# Design review: a nanobody against an Sm-like protein

The target is the probable U6 snRNA-associated Sm-like protein from Encephalitozoon cuniculi.

Target sequence: MLDPFCFLKMYLKERVEVKTKSGEAYTGTLEGFDEHINLMLTCSSVEGSEDKVLFLRGENILFVGPRLLL

Starting nanobody, numbered sequentially rather than by an antibody scheme: EVQLVESGGGVVQPGGSLRLSCAASGFTISIADLYWYRQAAGIERELIASISTGGSTSYVDSVKGRFTISRDNSENTMYLQMNSLRAEDTGLYYCTAIFKVPISESRRMYFGYWGQGTLVTVSS

Co-folded model of the target and the binder:
């Protein structure tokens, strides 16, 4: 049985894309997660821009992985 | 731990052939949709081929008829056969996998992974 936390651990401090059930996509560095699969990302949007911290609720998350240009 | 390891890249003349391999560990590819991407210097990564869990394949027009994606679930490996190579095929080739993971509540999440890439250089 696949363990979602084993997958999330592999992406710590890596750039990921997170897609939500509502169709929104966030790209950033995965800084942390908890037992409910809530995620913390830091997003560097533009050079010289302040990094944003995003807290994404696990219940809304559909996909975590590299950015896939499908 | 999930790993995707590409191999088979190298230097080849125009018109030549190469076969890339993507060996997976930490999961069985039978549950995954698999993809090949490539990235030339200074360009965004481009999806070039896909193969579903059911074996359905898709290709971008620039490689159609020249490249063949395949999977061997018993060896937990995906392949890309590249024929009639051109200079514009030069780049770093990545495999990716997307698979569904059931979570403790009755809902599913998808996880995707990249390999590190294997370099293909087509030059005379």
């Amino acid at each position: 049985m696949l363990d979602p936390f084993c997958f999330l651990k592999m992406y710590l401090k890596e750039r990921v894309e997170v897609k939500t059930k509502s169709g929104e996509a966030y790209t950033g560095t995965l800084e942390g997660f908890d037992e409910h699969i809530n995620l913390m990302l830091t997003c560097s949007s533009v050079e010289g821009s302040e990094d944003k911290v995003l807290f994404l609720r696990g219940e809304n998350i559909l996909f975590v992985g590299p950015r896939l240009l499908l | 731990e999930v790993q995707l390891v590409e191999s088979g890249g190298g230097v080849v003349q125009p018109g030549g052939s190469l076969r890339l391999s993507c060996a997976a560990s930490g999961f069985t590819i039978s549950i995954a949709d698999l993809y090949w991407y490539r990235q030339a210097a200074g360009i965004e990564r481009e999806l070039i081929a896909s193969i579903s869990t059911g074996g359905s394949t898709s290709y971008v027009d620039s490689v159609k008829g020249r490249f063949t994606i395949s999977r061997d679930n018993s060896e937990n490996t995906m392949y890309l056969q590249m024929n009639s190579l051109r200079a514009e095929d030069t780049g770093l080739y990545y495999c990716t996998a997307i698979f569904k993971v059931p979570i403790s509540e009755s809902r599913r999440m998808y996880f995707g992974y990249w390999g590190q890439g294997t370099l293909v250089t087509v030059s005379s």

All structures and binding outcomes here are computed predictions, not measurements.

## 1. Y110I

Binder Y110, in CDR3, lies against target L62 and F63, and its backbone hydrogen-bonds to those of L62 and V64. In a word, the prediction for Y110I is worse. The model cannot place this variant reliably, so contacts offer no explanation. The starting sequence remains the working design.

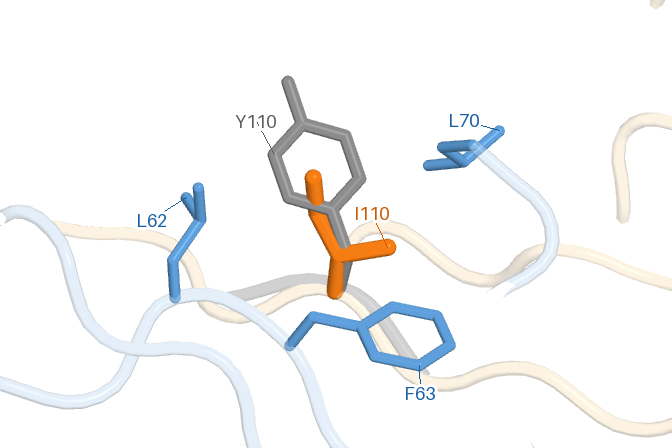
Y110I beside target L62, F63 and L70, with the old side chain gray, the new one orange and target residues blue. Only one of the repeated predictions is pictured each time, with dashes for its possible hydrogen bonds; some don't hold up in repeat predictions, and the text doesn't count them.

## 2. Y110E/Y113F

Y110 changes again, along with CDR3's Y113, which touches target helix residues F7, M10 and Y11 and hydrogen-bonds to the F7 backbone. As a result of Y110E/Y113F, predicted affinity increases, and both mutations are kept.

E110 retains the backbone pairing and the F63 contact, while F113 touches only M10. Binder Y37 gains a hydrogen bond to the target L68 backbone. Neither replaced tyrosine seems essential, though this variant cannot separate their effects.

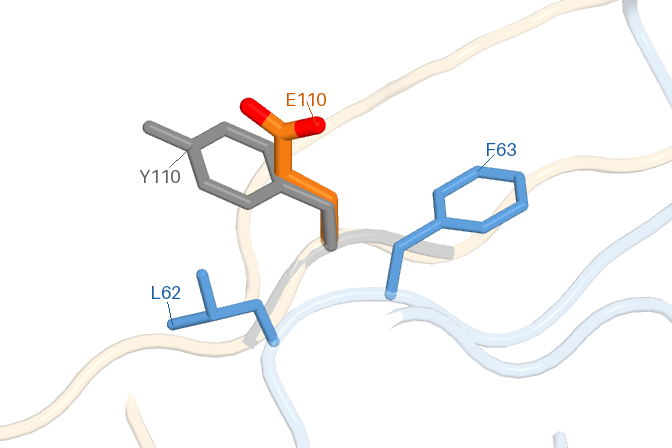
Y110E with target L62 and F63.

## 3. Y35I/V101L/F113V

Binder Y35, in CDR1, touches target L70. In CDR3, V101 meets target L2 and P4, and F113 meets M10. Set against the working design, this variant shows superior predicted binding and replaces it.

I35 has no lasting target contact, but L101 and V113 both reach target F7. Better hydrophobic cover of that ring may help, although no single mutation can be credited.

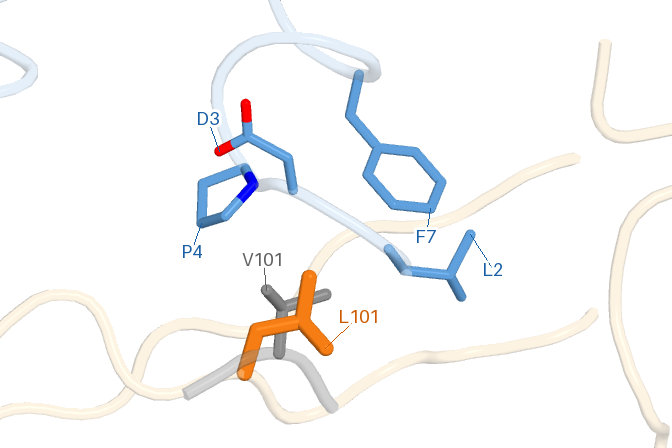
V101L with target L2, D3, P4 and F7.

## 4. G112F

CDR3's G112 uses its backbone to hydrogen-bond with target Y11 and the V64 backbone. In silico, the G112F variant's affinity declines relative to the working design, so glycine stays.

F112 gains contact with target F63 and G65 but loses the bond to V64. The bulky ring probably disturbs the close pairing of the two backbones.

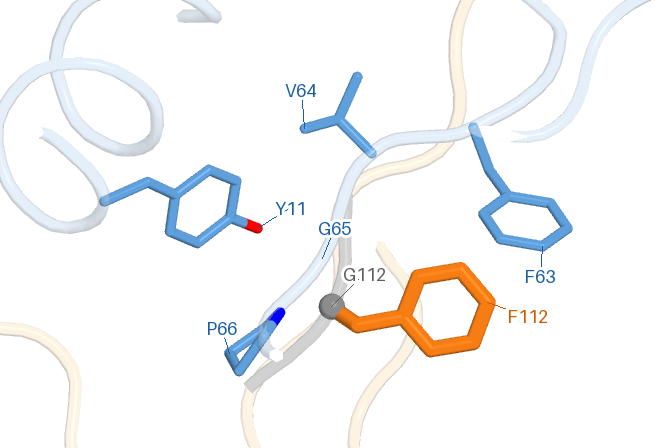
G112F with target Y11 and F63 through P66.

## 5. I103V/V113F

In CDR3, I103 rests on target P4 and I37, and V113 on F7. Once I103V/V113F is introduced, the nanobody is predicted to bind neither more tightly nor more weakly, and the pair is not adopted.

The smaller V103 keeps both partners, and F113 adds target M10. The mutations may each matter little, or they may offset one another.

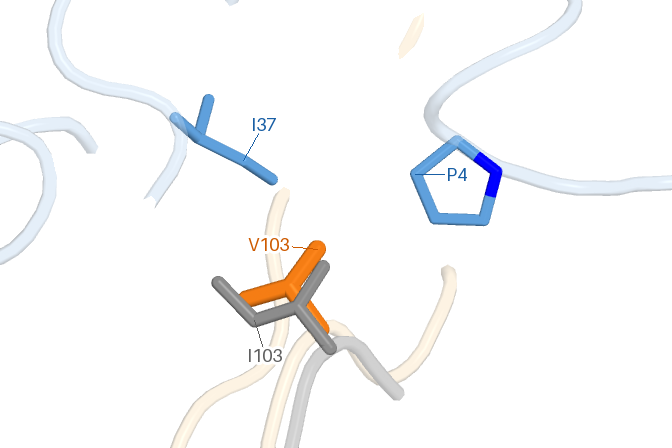
I103V with target P4 and I37.

## 6. L101V/V113F

Binder L101 touches target L2, P4 and F7, sharing F7 with binder V113. The one-word verdict on the modelled effect of L101V/V113F is neutral, and the working design stands.

Both positions lose F7, and F113 only grazes target P66. New contacts elsewhere, including a hydrogen bond from binder R107 to the target E59 backbone, may compensate.

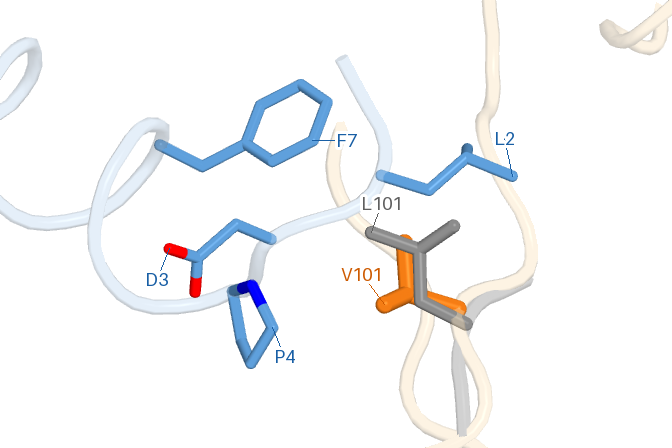
L101V with target L2, D3, P4 and F7.

## 7. I35Y/F99Y/L101V

Binder I35 has no consistent partner, CDR3's F99 touches target L2 and F7, and L101 touches those two and P4. With these three mutations, expected affinity decreases, and the variant is dropped.

Y35 also lacks a stable contact, Y99 keeps both partners, and V101 holds only P4. Thinner packing near the target's N-terminus could contribute, but the cause is not isolated.

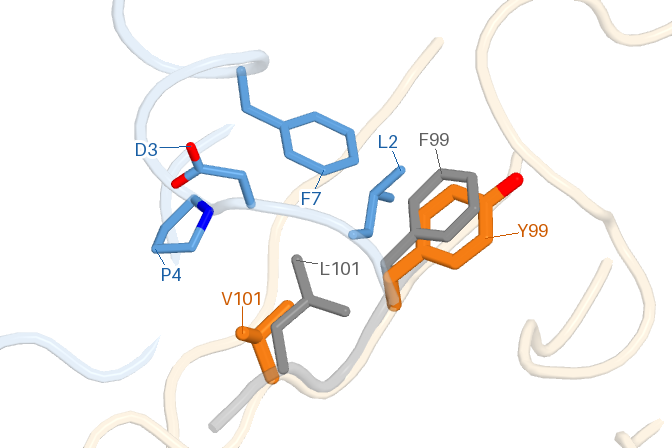
L101V and F99Y with target L2, D3, P4 and F7.

## 8. I103L/M109W

Binder I103 contacts target P4 and I37, while M109, also in CDR3, contacts I37 and I61. Compared with the working design, this variant's predicted binding is far inferior, and neither mutation is kept.

No dependable bound arrangement emerges. Tryptophan may be too large for the space that flexible methionine occupies, though the altered branching at 103 could also matter.

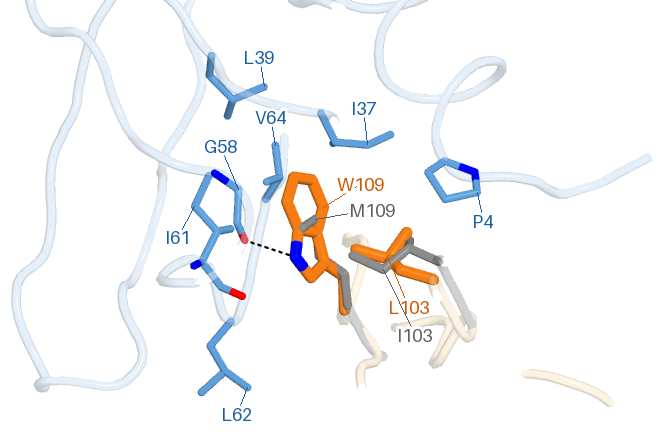
M109W and I103L amid target residues including P4, I37, I61 and V64.

## 9. E110Y

Binder E110 pairs with the backbone of target L62 and V64 and touches F63. Computed affinity for the E110Y variant falls below that of the working design, so glutamate stays.

Tyrosine preserves the pairing and regains packing against L62, so the local contacts do not explain the loss. Since isoleucine also fares poorly here, this position may be partly exposed and better suited to a charged side chain.

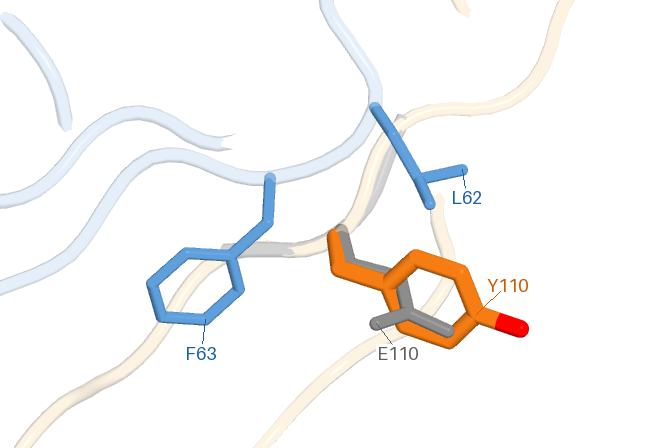
E110Y with target L62 and F63.

## 10. L101F

Binder L101 sits against target L2, P4 and F7. With L101F in place, the nanobody becomes a slightly tighter binder in the model, and the mutation is carried forward.

F101 keeps those partners and adds target D3, although binder I103 loses target I37. The broader ring plausibly covers more of this largely nonpolar patch.

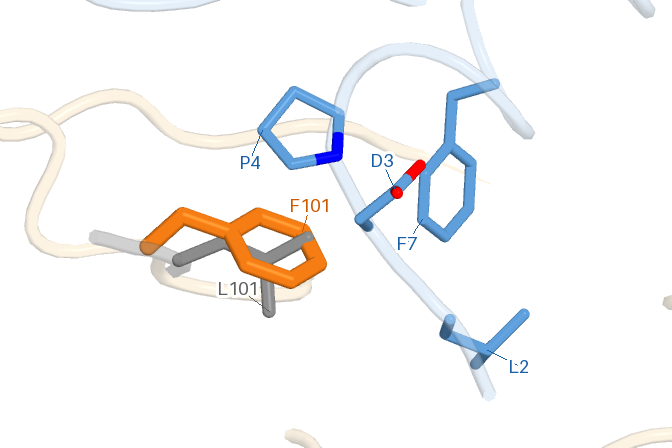
L101F with target L2, D3, P4 and F7.

## 11. F99Y

Binder F99 lies against target L2 and F7. In brief, the prediction for F99Y is slightly better, and it joins the working design.

Y99 keeps the same partners and shows no new hydrogen bond to the target, leaving the small gain unexplained. The result suggests that F99Y was not the main liability in variant 7, though its neighbours differed there.

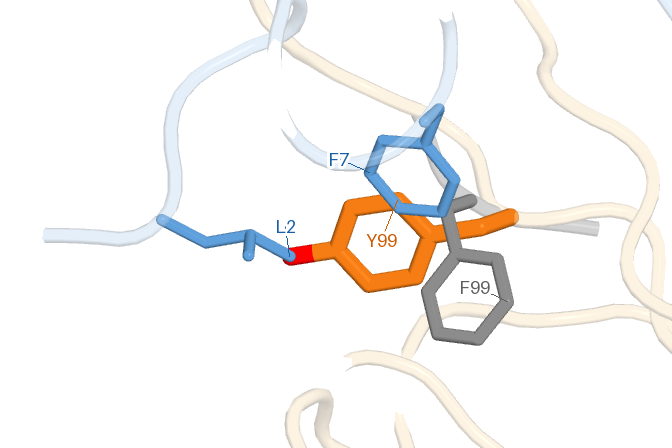
F99Y with target L2 and F7.

## 12. M109L

Binder M109 nestles against target I37 and I61. As a result of M109L, predicted affinity drops, and methionine is retained.

L109 adds target L62, but binder F101 loses target L2 and F7, and binder I103 shifts from P4 to I37. A branched side chain here may reposition CDR3 at the expense of its N-terminal target contacts.

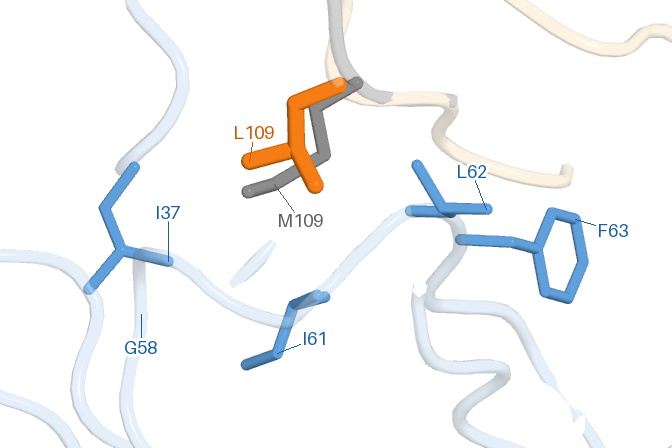
M109L with target I37, G58, I61, L62 and F63.

## 13. F111Y

CDR3's F111 contacts target helix residues P4, F7, L8 and Y11. Against the working design, the F111Y variant's modelled binding is far inferior, and it is discarded.

The model finds no trustworthy placement for it. Because the mutation adds only a hydroxyl, a likely cause is crowding or burial of that polar group in a snug hydrophobic site.

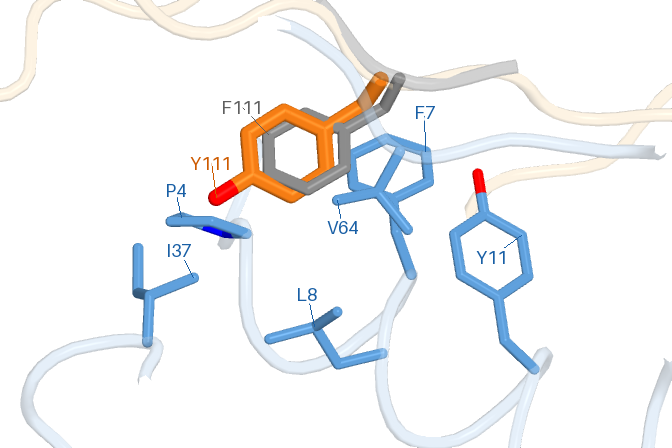
F111Y with target P4, F7, L8, Y11, I37 and V64.

## 14. G112V

Binder G112 still hydrogen-bonds through its backbone to target Y11 and V64. In silico, the G112V variant's affinity slips slightly, and the working design is unchanged.

V112 keeps both bonds and touches target F63, P66 and L68. However, binder I98 loses F63, and F101 loses target D3 and F7. As with phenylalanine, a side chain here seems to displace existing interactions, though valine does so at less cost.

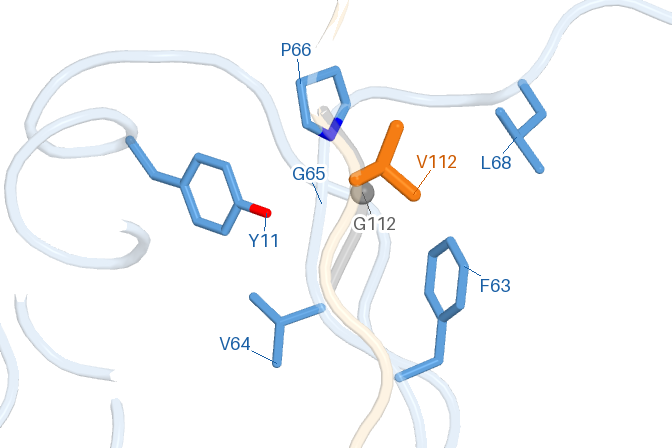
G112V with target Y11, F63 through P66, and L68.

## 15. G26V/I103V/V113F

Binder G26, in CDR1, just brushes target L2, while I103 touches target P4 and V113 touches F7. Once all three mutations are introduced, the nanobody becomes a weaker predicted binder, and none is kept.

V26 reaches target M10, V103 trades P4 for I37, and F113 spans F7, M10 and Y11. Binder V2 loses F7 and M10, perhaps through competition for the helix surface. Since I103V/V113F was neutral earlier, suspicion falls on G26V, but the working design has changed in between.

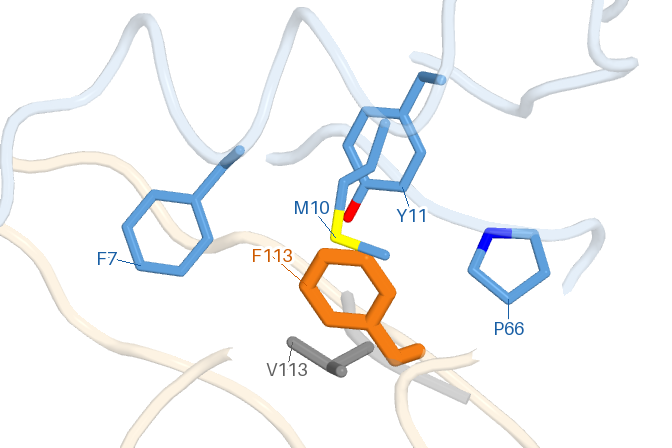
V113F with target F7, M10, Y11 and P66.

## The final design and what the target favors

The best design is variant 11, which carries Y35I/F99Y/V101F/Y110E/Y113V relative to the start. Its predicted binding is far better than the starting nanobody's, with moderate confidence in the modelled interface.

Final sequence: EVQLVESGGGVVQPGGSLRLSCAASGFTISIADLIWYRQAAGIERELIASISTGGSTSYVDSVKGRFTISRDNSENTMYLQMNSLRAEDTGLYYCTAIYKFPISESRRMEFGVWGQGTLVTVSS

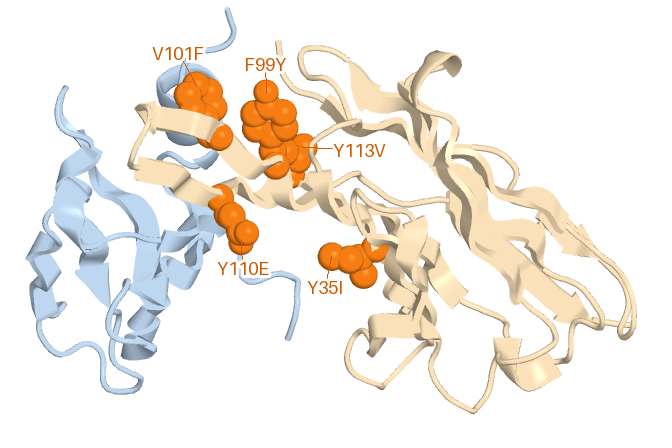
The final complex, with the target pale blue, the binder pale orange and side chains that differ from the start as orange spheres.

The predictions favor a CDR3 that pairs with the target strand at L62 and V64 while covering the hydrophobic surface from L2 to Y11. Binder positions 110 and 112 supply the pairing, and glutamate and glycine, respectively, do best among the residues tried. Binder F111 appears to anchor the interface on the target helix, and flexible M109 suits target I37 and I61. Framework W114, never varied, covers target Y11, P66 and L68.

Near target L2 and F7, phenylalanine at binder 101 and tyrosine at 99 each bring a slight predicted gain. Positions 103 and 113 seem to accept more than one hydrophobic residue, though neither was changed alone.

The predictions argue against a hydroxyl on the ring at 111, added bulk at 112, isoleucine or tyrosine at 110, and leucine or possibly tryptophan at 109. They favor preserving the fit of the whole loop over adding contacts at any one position.